Substitutions in a minibinder against a putative glycine cleavage system H protein

The target was a putative mitochondrial glycine cleavage system H protein from a eukaryote.

Target sequence: MLARSALRSGFLPSLTSSVKTGFCLKAAAPTLSMKWSAVKYYSTKHFTKEHEWVKVDGDVGTVGITSYAANALGEVVFVELPEPETTVSVGDGIGAVESVKSASDVYSPVSGTVTSINESLGDSPDKVSSSPEEEGWICKIKLSSPDELKSLLNDESYAQFCKEEDASH

Starting binder sequence: QLENFVRITLRRLKKINERKAERFAKLVLKNLKKLGIDADEFFDRFEKMDDGVPEKKKRKFLKLLKRIANQ

Here is the predicted structure of the unmutated complex.
């Protein structure tokens, strides 16, 4: 015969704080995303009004389309990539992103030379839809004129530009 | 969705050279599955759409698509 129900503790209400404290500590530790904020290579992201981003690490800028543009396009089915070793200037066409809904040309946010392309987009163009600002990068450009970055939008001014663009529609 | 994807495929076909045709055909078939588009409906519309792609190039690519789809 089991007698486990004979255990009665009047201390149970006070122990709930201990359990929550232990859970709280574990939850706090895994949610401390300081590793994300500590990844500061002084790479900064800049934006164009044509909804391109460039993230600069040293003298190389990685280029793609923003989440705003990717959401507006819908599911991407094709990506046109630039040719490696092509020299480009700000505003030059470097590619295109196409969905069944619409298409968008991609313009270079910076001047320089295309040093690499995201070849996986040839087989997996949906990366532009699922991860536009991470895995969905288009190309890398070795900057020839870093001062051009001063004319681009930062996170705050790009967000404001998108709000204004939505309001005018 | 079928109509737009056929049109996009034909527009891209204008730009694709022979060396890249097989890779492009595989991508088209992958997108058909992802979009839930019936391959036979796609093939029929692809063949019939008036789009300015030379008929010889369309037939060659359609043959390639059907060959890969049956592998």
């Amino acid at each position: 015969m089991l007698a486990r129900s004979a255990l009665r503790s009047g201390f149970l209400p006070s122990l709930t704080s201990s359990v929550k404290t232990g859970f709280c500590l574990k939850a706090a530790a895994p949610t401390l995303s300081m590793k994300w904020s500590a990844v500061k290579y002084y790479s900064t992201k800049h934006f164009t009004k044509e909804h391109e981003w460039v993230k600069v690490d040293g003298d190389v800028g990685t280029v793609g389309i923003t989440s705003y543009a990717a959401n507006a396009l819908g599911e991407v089915v094709f990506v046109e990539l630039p040719e490696p070793e092509t020299t480009v200037s700000v505003g030059d066409g470097i590619g295109a992103v196409e969905s069944v809904k619409s298409a968008s040309d991609v313009y270079s946010p910076v001047s320089g030379t295309v040093t690499s392309i995201n070849e996986s987009l040839g087989d997996s163009p949906d990366k532009v839809s699922s991860s536009p600002e991470e895995e969905g990068w288009i190309c890398k450009i070795k900057l020839s004129s870093p001062d051009e970055l001063k004319s681009l939008l930062n996170d705050e001014s790009y967000a404001q530009f998108c709000k204004e663009e939505d309001a005018s529609h | 969705q079928l109509e737009n994807f056929v049109r996009i495929t034909l527009r891209r076909l204008k730009k694709i050279n022979e060396r890249k045709a097989e890779r492009f055909a595989k991508l088209v078939l992958k997108n058909l599955k992802k979009l839930g588009i019936d391959a036979d409906e796609f093939f029929d519309r692809f063949e019939k759409m008036d789009d300015g792609v030379p008929e010889k190039k369309k037939r060659k690519f359609l043959k390639l698509l059907k060959r890969i789809a049956n592998q």

All structures and binding changes described here were computed, not measured in the lab.

The first mutant combined L27->V and K34->R in the binder's second helix. L27 had rested against target F78 and P125, while K34 had formed salt bridges with target E75 and D126. The modelled interface was about as stable as before, so the starting design remained the current lead. V27 kept both contacts and added target D123, and R34 traded the D126 salt bridge for a hydrogen bond to the backbone of target V76. Both substitutions preserved the character of the side chain, which may explain the tolerance.

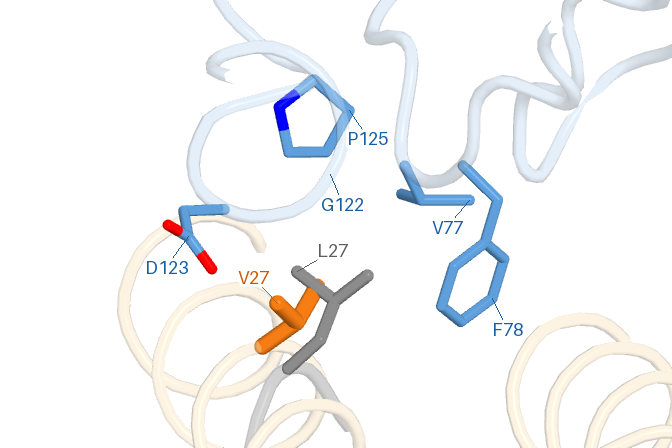
L27->V beside target F78, D123 and P125, with the old side chain in gray, the new one in orange and target residues in blue. These views use one predicted model apiece and draw its polar contacts as dashes; only those that persist from model to model count as bonds in the text.

Next came Q1->M at the binder's N terminus, where glutamine had only grazed target V100. The prediction was essentially no change in binding, and the substitution was not kept. M1 settled against V100, but binder R12 stopped packing against target E98. A hydrophobic contact from a chain end, which is often mobile, may be worth little.

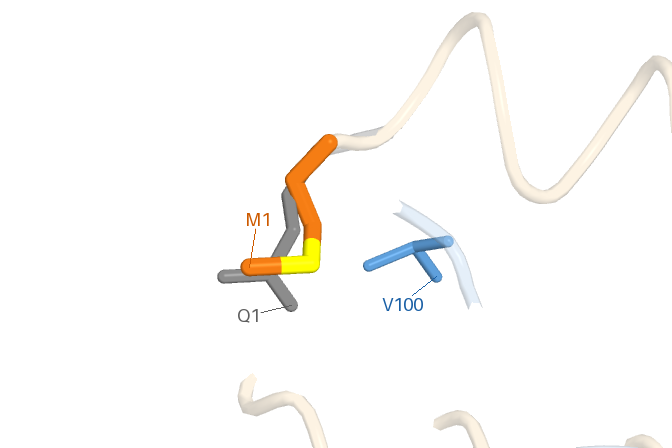
Q1->M near target V100.

R12->W replaced an arginine in the first helix that had lain against target F78 and E98 and formed salt bridges with E80 and E98. Once it was made, the predicted interaction was greatly strengthened, and this mutant became the current lead. W12 covered target F78, V79, E80 and E98 and hydrogen-bonded to E98. Binder I8 also gained contact with E98, while binder F5 lost contact with target V100. The broad indole ring probably buried more of this strand surface while still offering the glutamate an NH donor, outweighing the lost salt bridges.

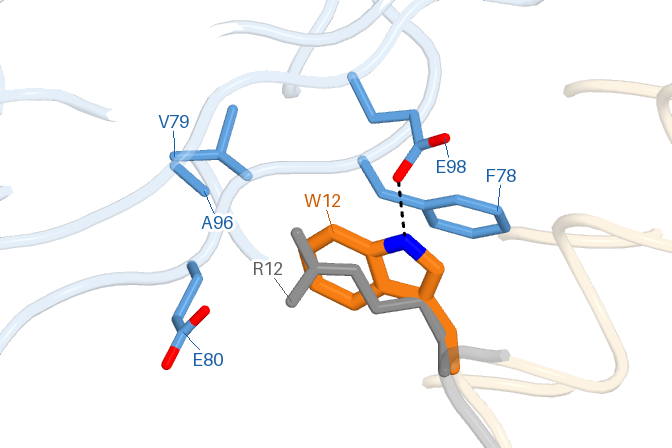
R12->W with target F78, V79, E80, A96 and E98.

N4->T changed a first-helix asparagine that had hydrogen-bonded to the backbone of target V100 in the starting design but only brushed that residue in the current lead. The computed effect on binding was favorable, and T4 was carried forward alongside W12. Threonine packed against V100, its methyl group plausibly suiting a valine neighbor better than the polar amide had.

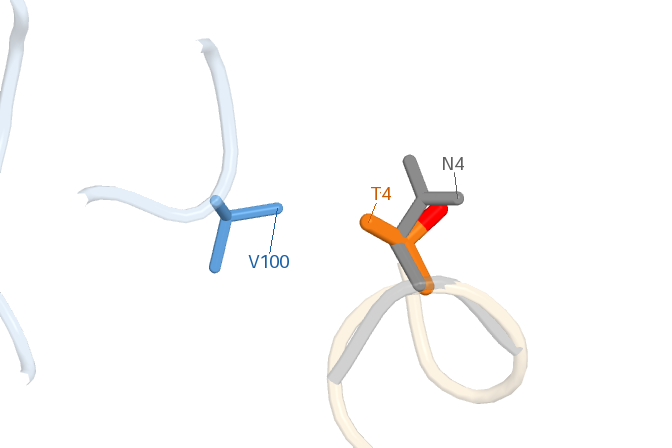
N4->T next to target V100.

F5->M exchanged the ring that sat against target V77 and F78 for a flexible chain. This form of the binder was predicted to grip the target far less tightly and was discarded. M5 still reached both residues and added target V100, although binder W12 no longer packed against target E98. Touching more residues did not mean a better fit: a rigid aromatic ring probably filled this spot in a way methionine could not.

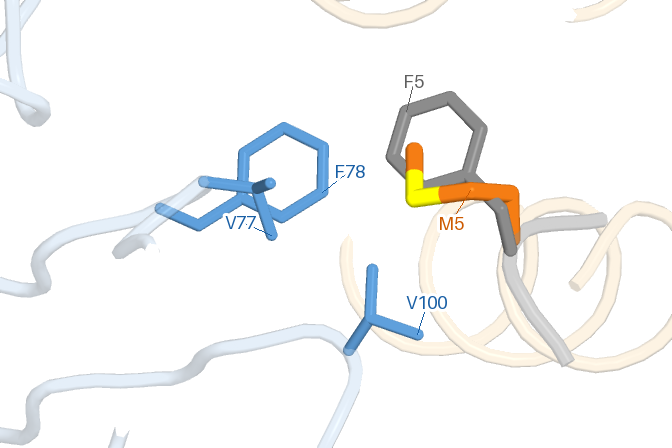
F5->M among target V77, F78 and V100.

I8->L rearranged the branching of a side chain that had packed against target F78 and E98. Predicted affinity went down, and I8 was retained. L8 made only glancing contact with target V77, F78, E98, S99 and V100. The two residues are isomers, so the site appeared to select for shape as well as hydrophobicity.

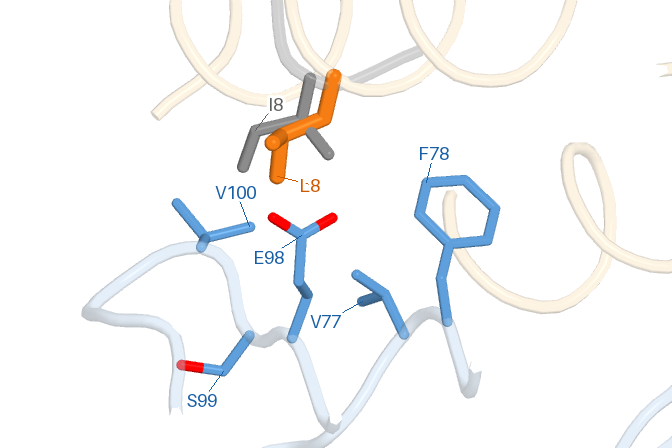
I8->L facing target V77, F78, E98, S99 and V100.

The next mutant paired F24->L with K34->Y, both in the second helix. F24 had leaned on target F78, and K34 had paired with target E75 and D126. The predicted interface was much less stable, and neither substitution was adopted. The binder could no longer be placed reliably on the target, so no new contacts could be read. Losing an aromatic partner for F78 or a charge beside two acids could each have mattered, and this mutant did not separate them.

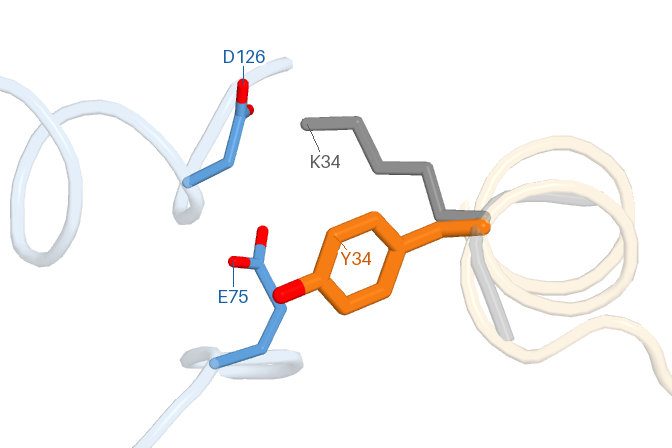
K34->Y, laid onto the earlier design's pose, near target E75 and D126.

K26->R in the second helix was combined with D51->E in a loop. Neither original residue had made a persistent contact with the target. The prediction was enhanced binding, and both substitutions joined T4 and W12 in the current lead. R26 and E51 also made no lasting contact with the target, so the contacts did not explain the gain, and neither substitution could be credited alone.

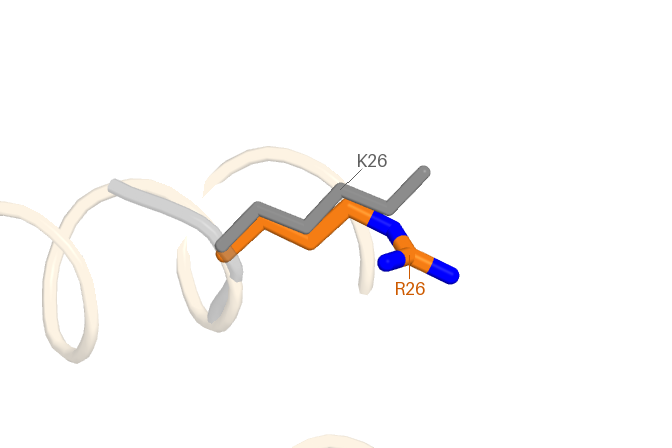
K26->R, with no target residue close enough to be drawn.

K30->T shortened a second-helix lysine that had hydrogen-bonded to the backbone of target D123 and to target S124. With it, the modelled interaction was undermined, and the current lead kept K30. T30 had no regular partner on the target, and binder K34 lost its packing and salt bridge with target E75. Threonine can donate a hydrogen bond, but it was probably too short to deliver one here.

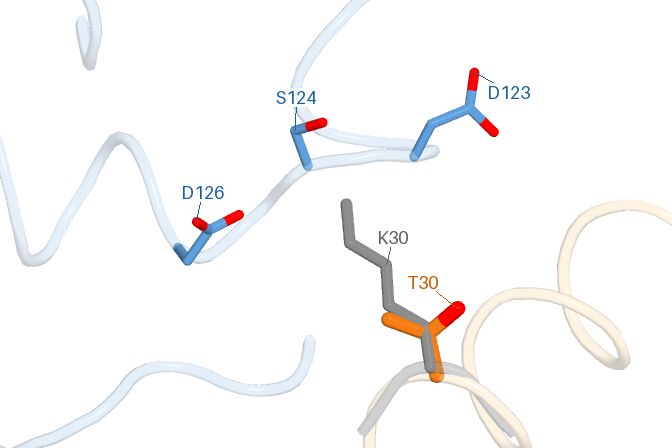
K30->T opposite target D123, S124 and D126.

Q1->F and F5->Q were then made together. Q1 had been in marginal contact with target V100, whereas F5 had packed against target V77 and F78. The predicted effect was strongly detrimental, and the pair was dropped. No dependable bound arrangement emerged. Given the earlier methionine result at position 5, a polar amide facing this hydrophobic patch was the likelier cause, though a contribution from F1 could not be excluded.

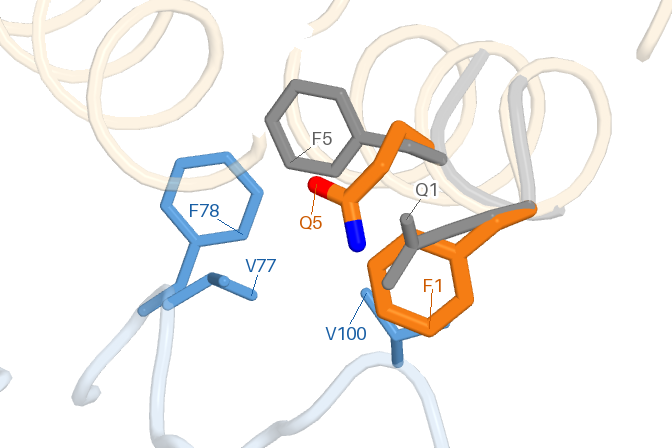
Q1->F and F5->Q, laid onto the earlier design's pose, with target V77, F78 and V100.

T9->F put a large ring at a first-helix position where threonine had just skimmed target F78. This form was expected to hold the target much less tightly, so T9 stayed. Its position on the target was too uncertain to assign contacts. With binder F5, I8, W12 and F24 already surrounding F78, there may have been no room for another ring.

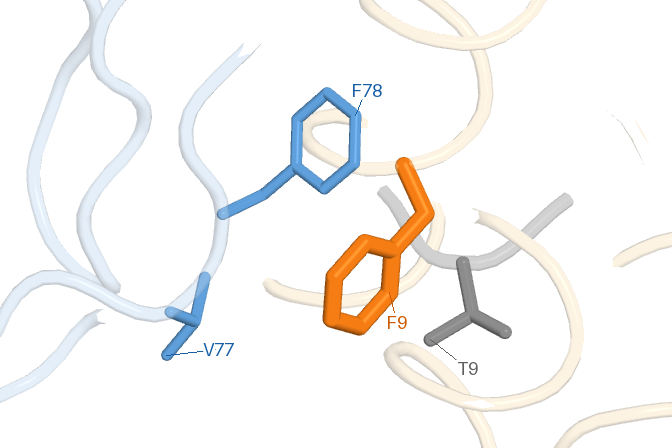
T9->F close to target V77 and F78.

K15->E reversed the charge of a first-helix residue that had formed a salt bridge with target E80. Computed affinity fell sharply, and the substitution was rejected. E15 made no sustained contact with the target. It removed an ion pair and brought a negative charge toward an acidic surface, so repulsion probably added to the loss.

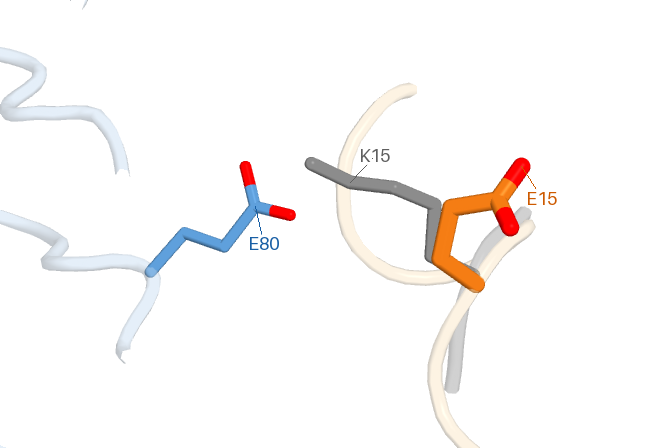
K15->E across from target E80.

F24->M revisited the ring that leaned on target F78, this time as a single substitution. The modelled interface was far less stable, and the current lead was unchanged. As with the double mutant containing L24, the binder found no well-defined placement. Changing position 24 was therefore enough on its own to cause this. The phenylalanine may both pair with F78 and brace the binder's helices around it.

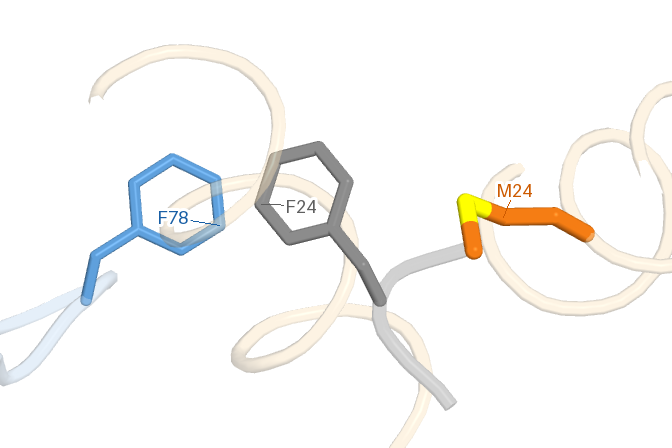
F24->M, laid onto the earlier design's pose, beside target F78.

N31->I replaced a second-helix asparagine that had touched target V77 and hydrogen-bonded to its backbone. The prediction was greatly reduced binding, and N31 was kept. I31 packed against target V77 and F78 but could not make the hydrogen bond. Covering a polar backbone group without giving it a partner is costly, which likely outweighed the added hydrophobic contact.

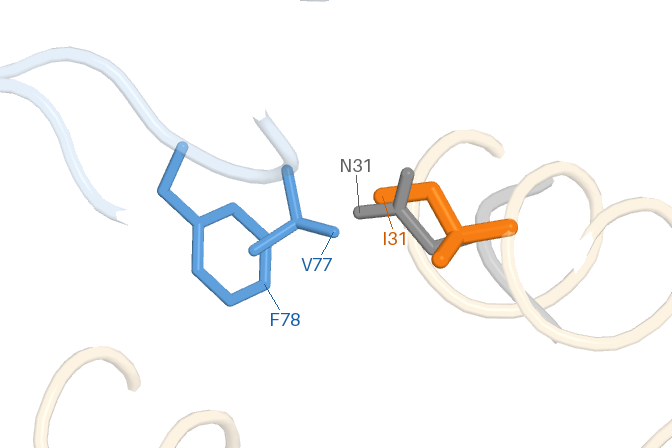
N31->I at target V77 and F78.

T4->N, a return to the starting residue, was paired with W12->F. T4 had rested on target V100, and W12 had spanned target F78, V79, E80 and E98, with a hydrogen bond to E98. Once both were made, the predicted interaction was severely weakened, and neither was carried forward. N4 hydrogen-bonded to the V100 backbone, while F12 kept F78, V79 and E80 but lost E98 entirely. Binder T9 and K15 gained packing against F78 and E80 respectively, and binder K30 lost its bond to target S124. Asparagine had already fared worse than threonine at position 4, so the missing indole NH was plausibly only part of the cause.

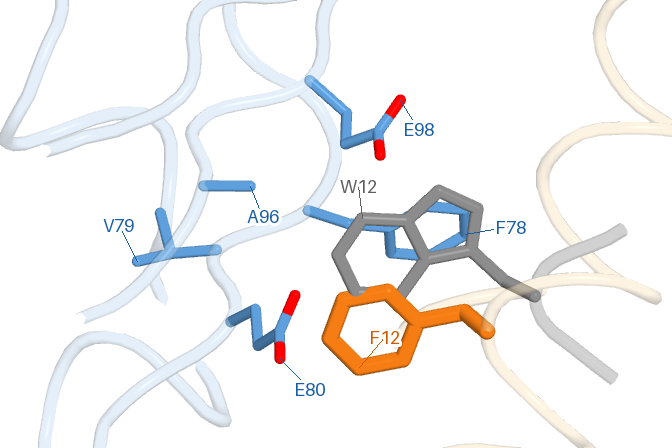
W12->F over target F78, V79, E80, A96 and E98.

L13->F enlarged a first-helix residue that had no consistent contact with the target. The computed effect on binding was neutral, and the current lead retained L13. F13 did not engage the target either, and a new salt bridge between binder K30 and target D126 brought no evident benefit. Unlike position 9, this position seemed to accept bulk, probably because it lay away from the contact surface.

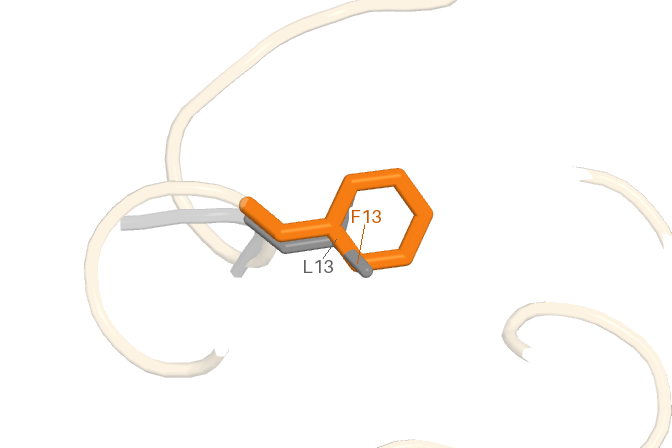
L13->F, with no target residue within drawing range.

W12->H placed a smaller ring where tryptophan had covered target F78, V79, E80 and E98. This form of the binder was predicted to grip far less tightly, so W12 remained. H12 preserved the hydrogen bond to E98 but packed only against F78. The hydrogen bond alone was evidently insufficient. Among the residues tried at position 12, only tryptophan combined it with broad coverage of the strands.

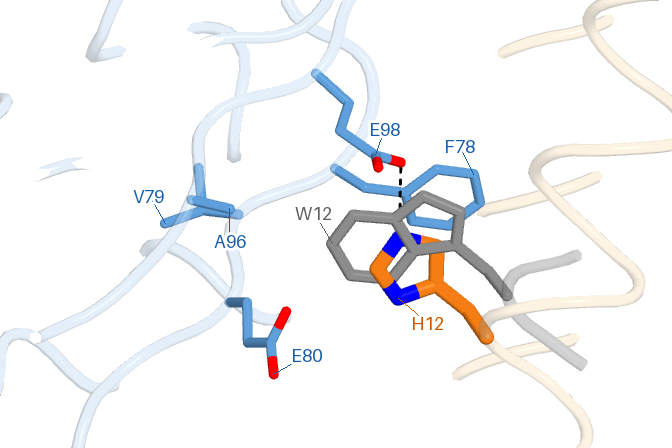
W12->H alongside target F78, V79, E80, A96 and E98.

K30->R kept the positive charge of the lysine that had bonded to the target D123 backbone and to S124. Under this substitution, expected affinity went down, and it was set aside. R30 held on to D123 but not S124. Taken with the threonine result, this suggested that the site favored lysine's particular reach and compact amino group, which could serve both partners at once.

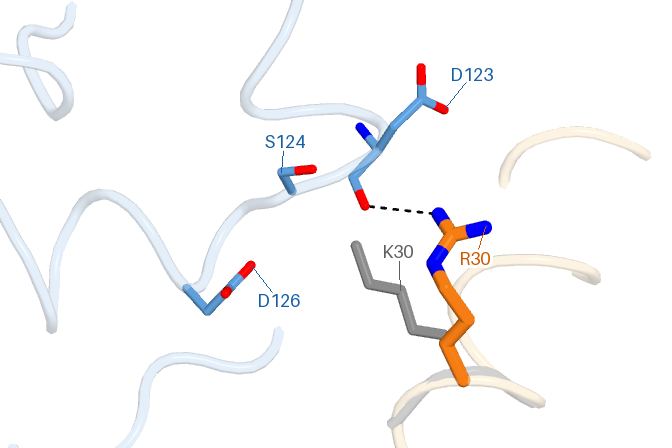
K30->R near target D123, S124 and D126.

F5->L was combined with K66->R in the binder's fourth helix. F5 had contacted target V77 and F78, while K66 had no stable contact with the target. The predicted interface was less stable, and the current lead stood. L5 touched only V77, binder L35 lost its contact with target V100, and R66 formed no lasting contact. Although the two substitutions were not separated, the result agreed with the other mutants at position 5 in suggesting a need for the aromatic ring.

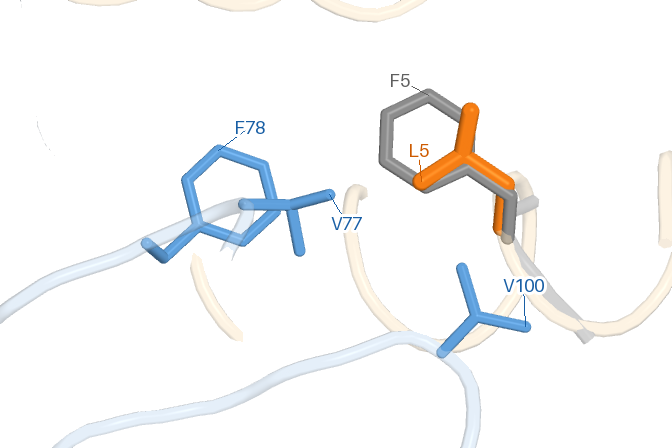
F5->L with target V77, F78 and V100.

The best design overall carried N4->T, R12->W, K26->R and D51->E. It was predicted to bind far better than the starting design, and its interface was modelled with confidence.

Final binder sequence: QLETFVRITLRWLKKINERKAERFARLVLKNLKKLGIDADEFFDRFEKMDEGVPEKKKRKFLKLLKRIANQ

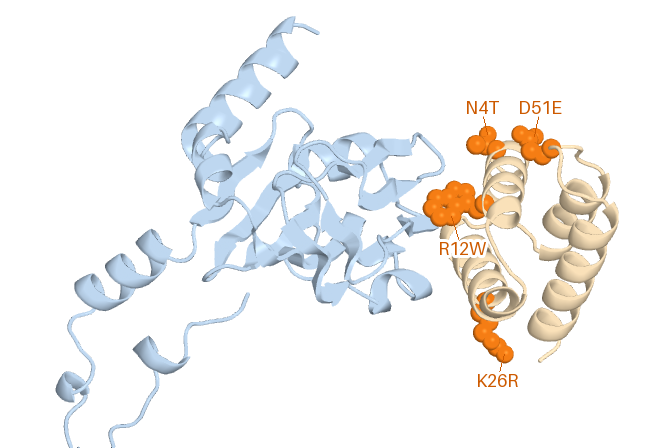
The whole final complex, with the target in pale blue, the binder in pale orange and the side chains that differ from the start as orange spheres.

The predictions favored a closely fitted hydrophobic cluster around target F78, supplied by binder F5, I8, W12, F24, L27 and V28. The preferred side chains were phenylalanine at positions 5 and 24, isoleucine at 8, and tryptophan at 12, where one ring system both covered the strands and hydrogen-bonded to target E98. Beside this cluster, target V100 was met by binder L35 and by threonine at position 4, and the target V77 backbone was better served by asparagine at 31 than by isoleucine.

Around that center, the predictions favored positive charges facing the target's acids, notably binder K15 against E80, and lysine specifically at position 30 for the D123 backbone and S124. Binder R11, R23 and K34 completed the rim against target E98, D123 and the E75 and D126 pair, though none was tested alone. R26 and E51 helped as a pair for reasons the contacts did not reveal. The changes to avoid were shrinking or reshaping the side chains at 5, 8, 12 and 24, adding a bulky ring at 9, placing an acid opposite target E80, and trading a backbone hydrogen bond for extra hydrophobic contact at 31.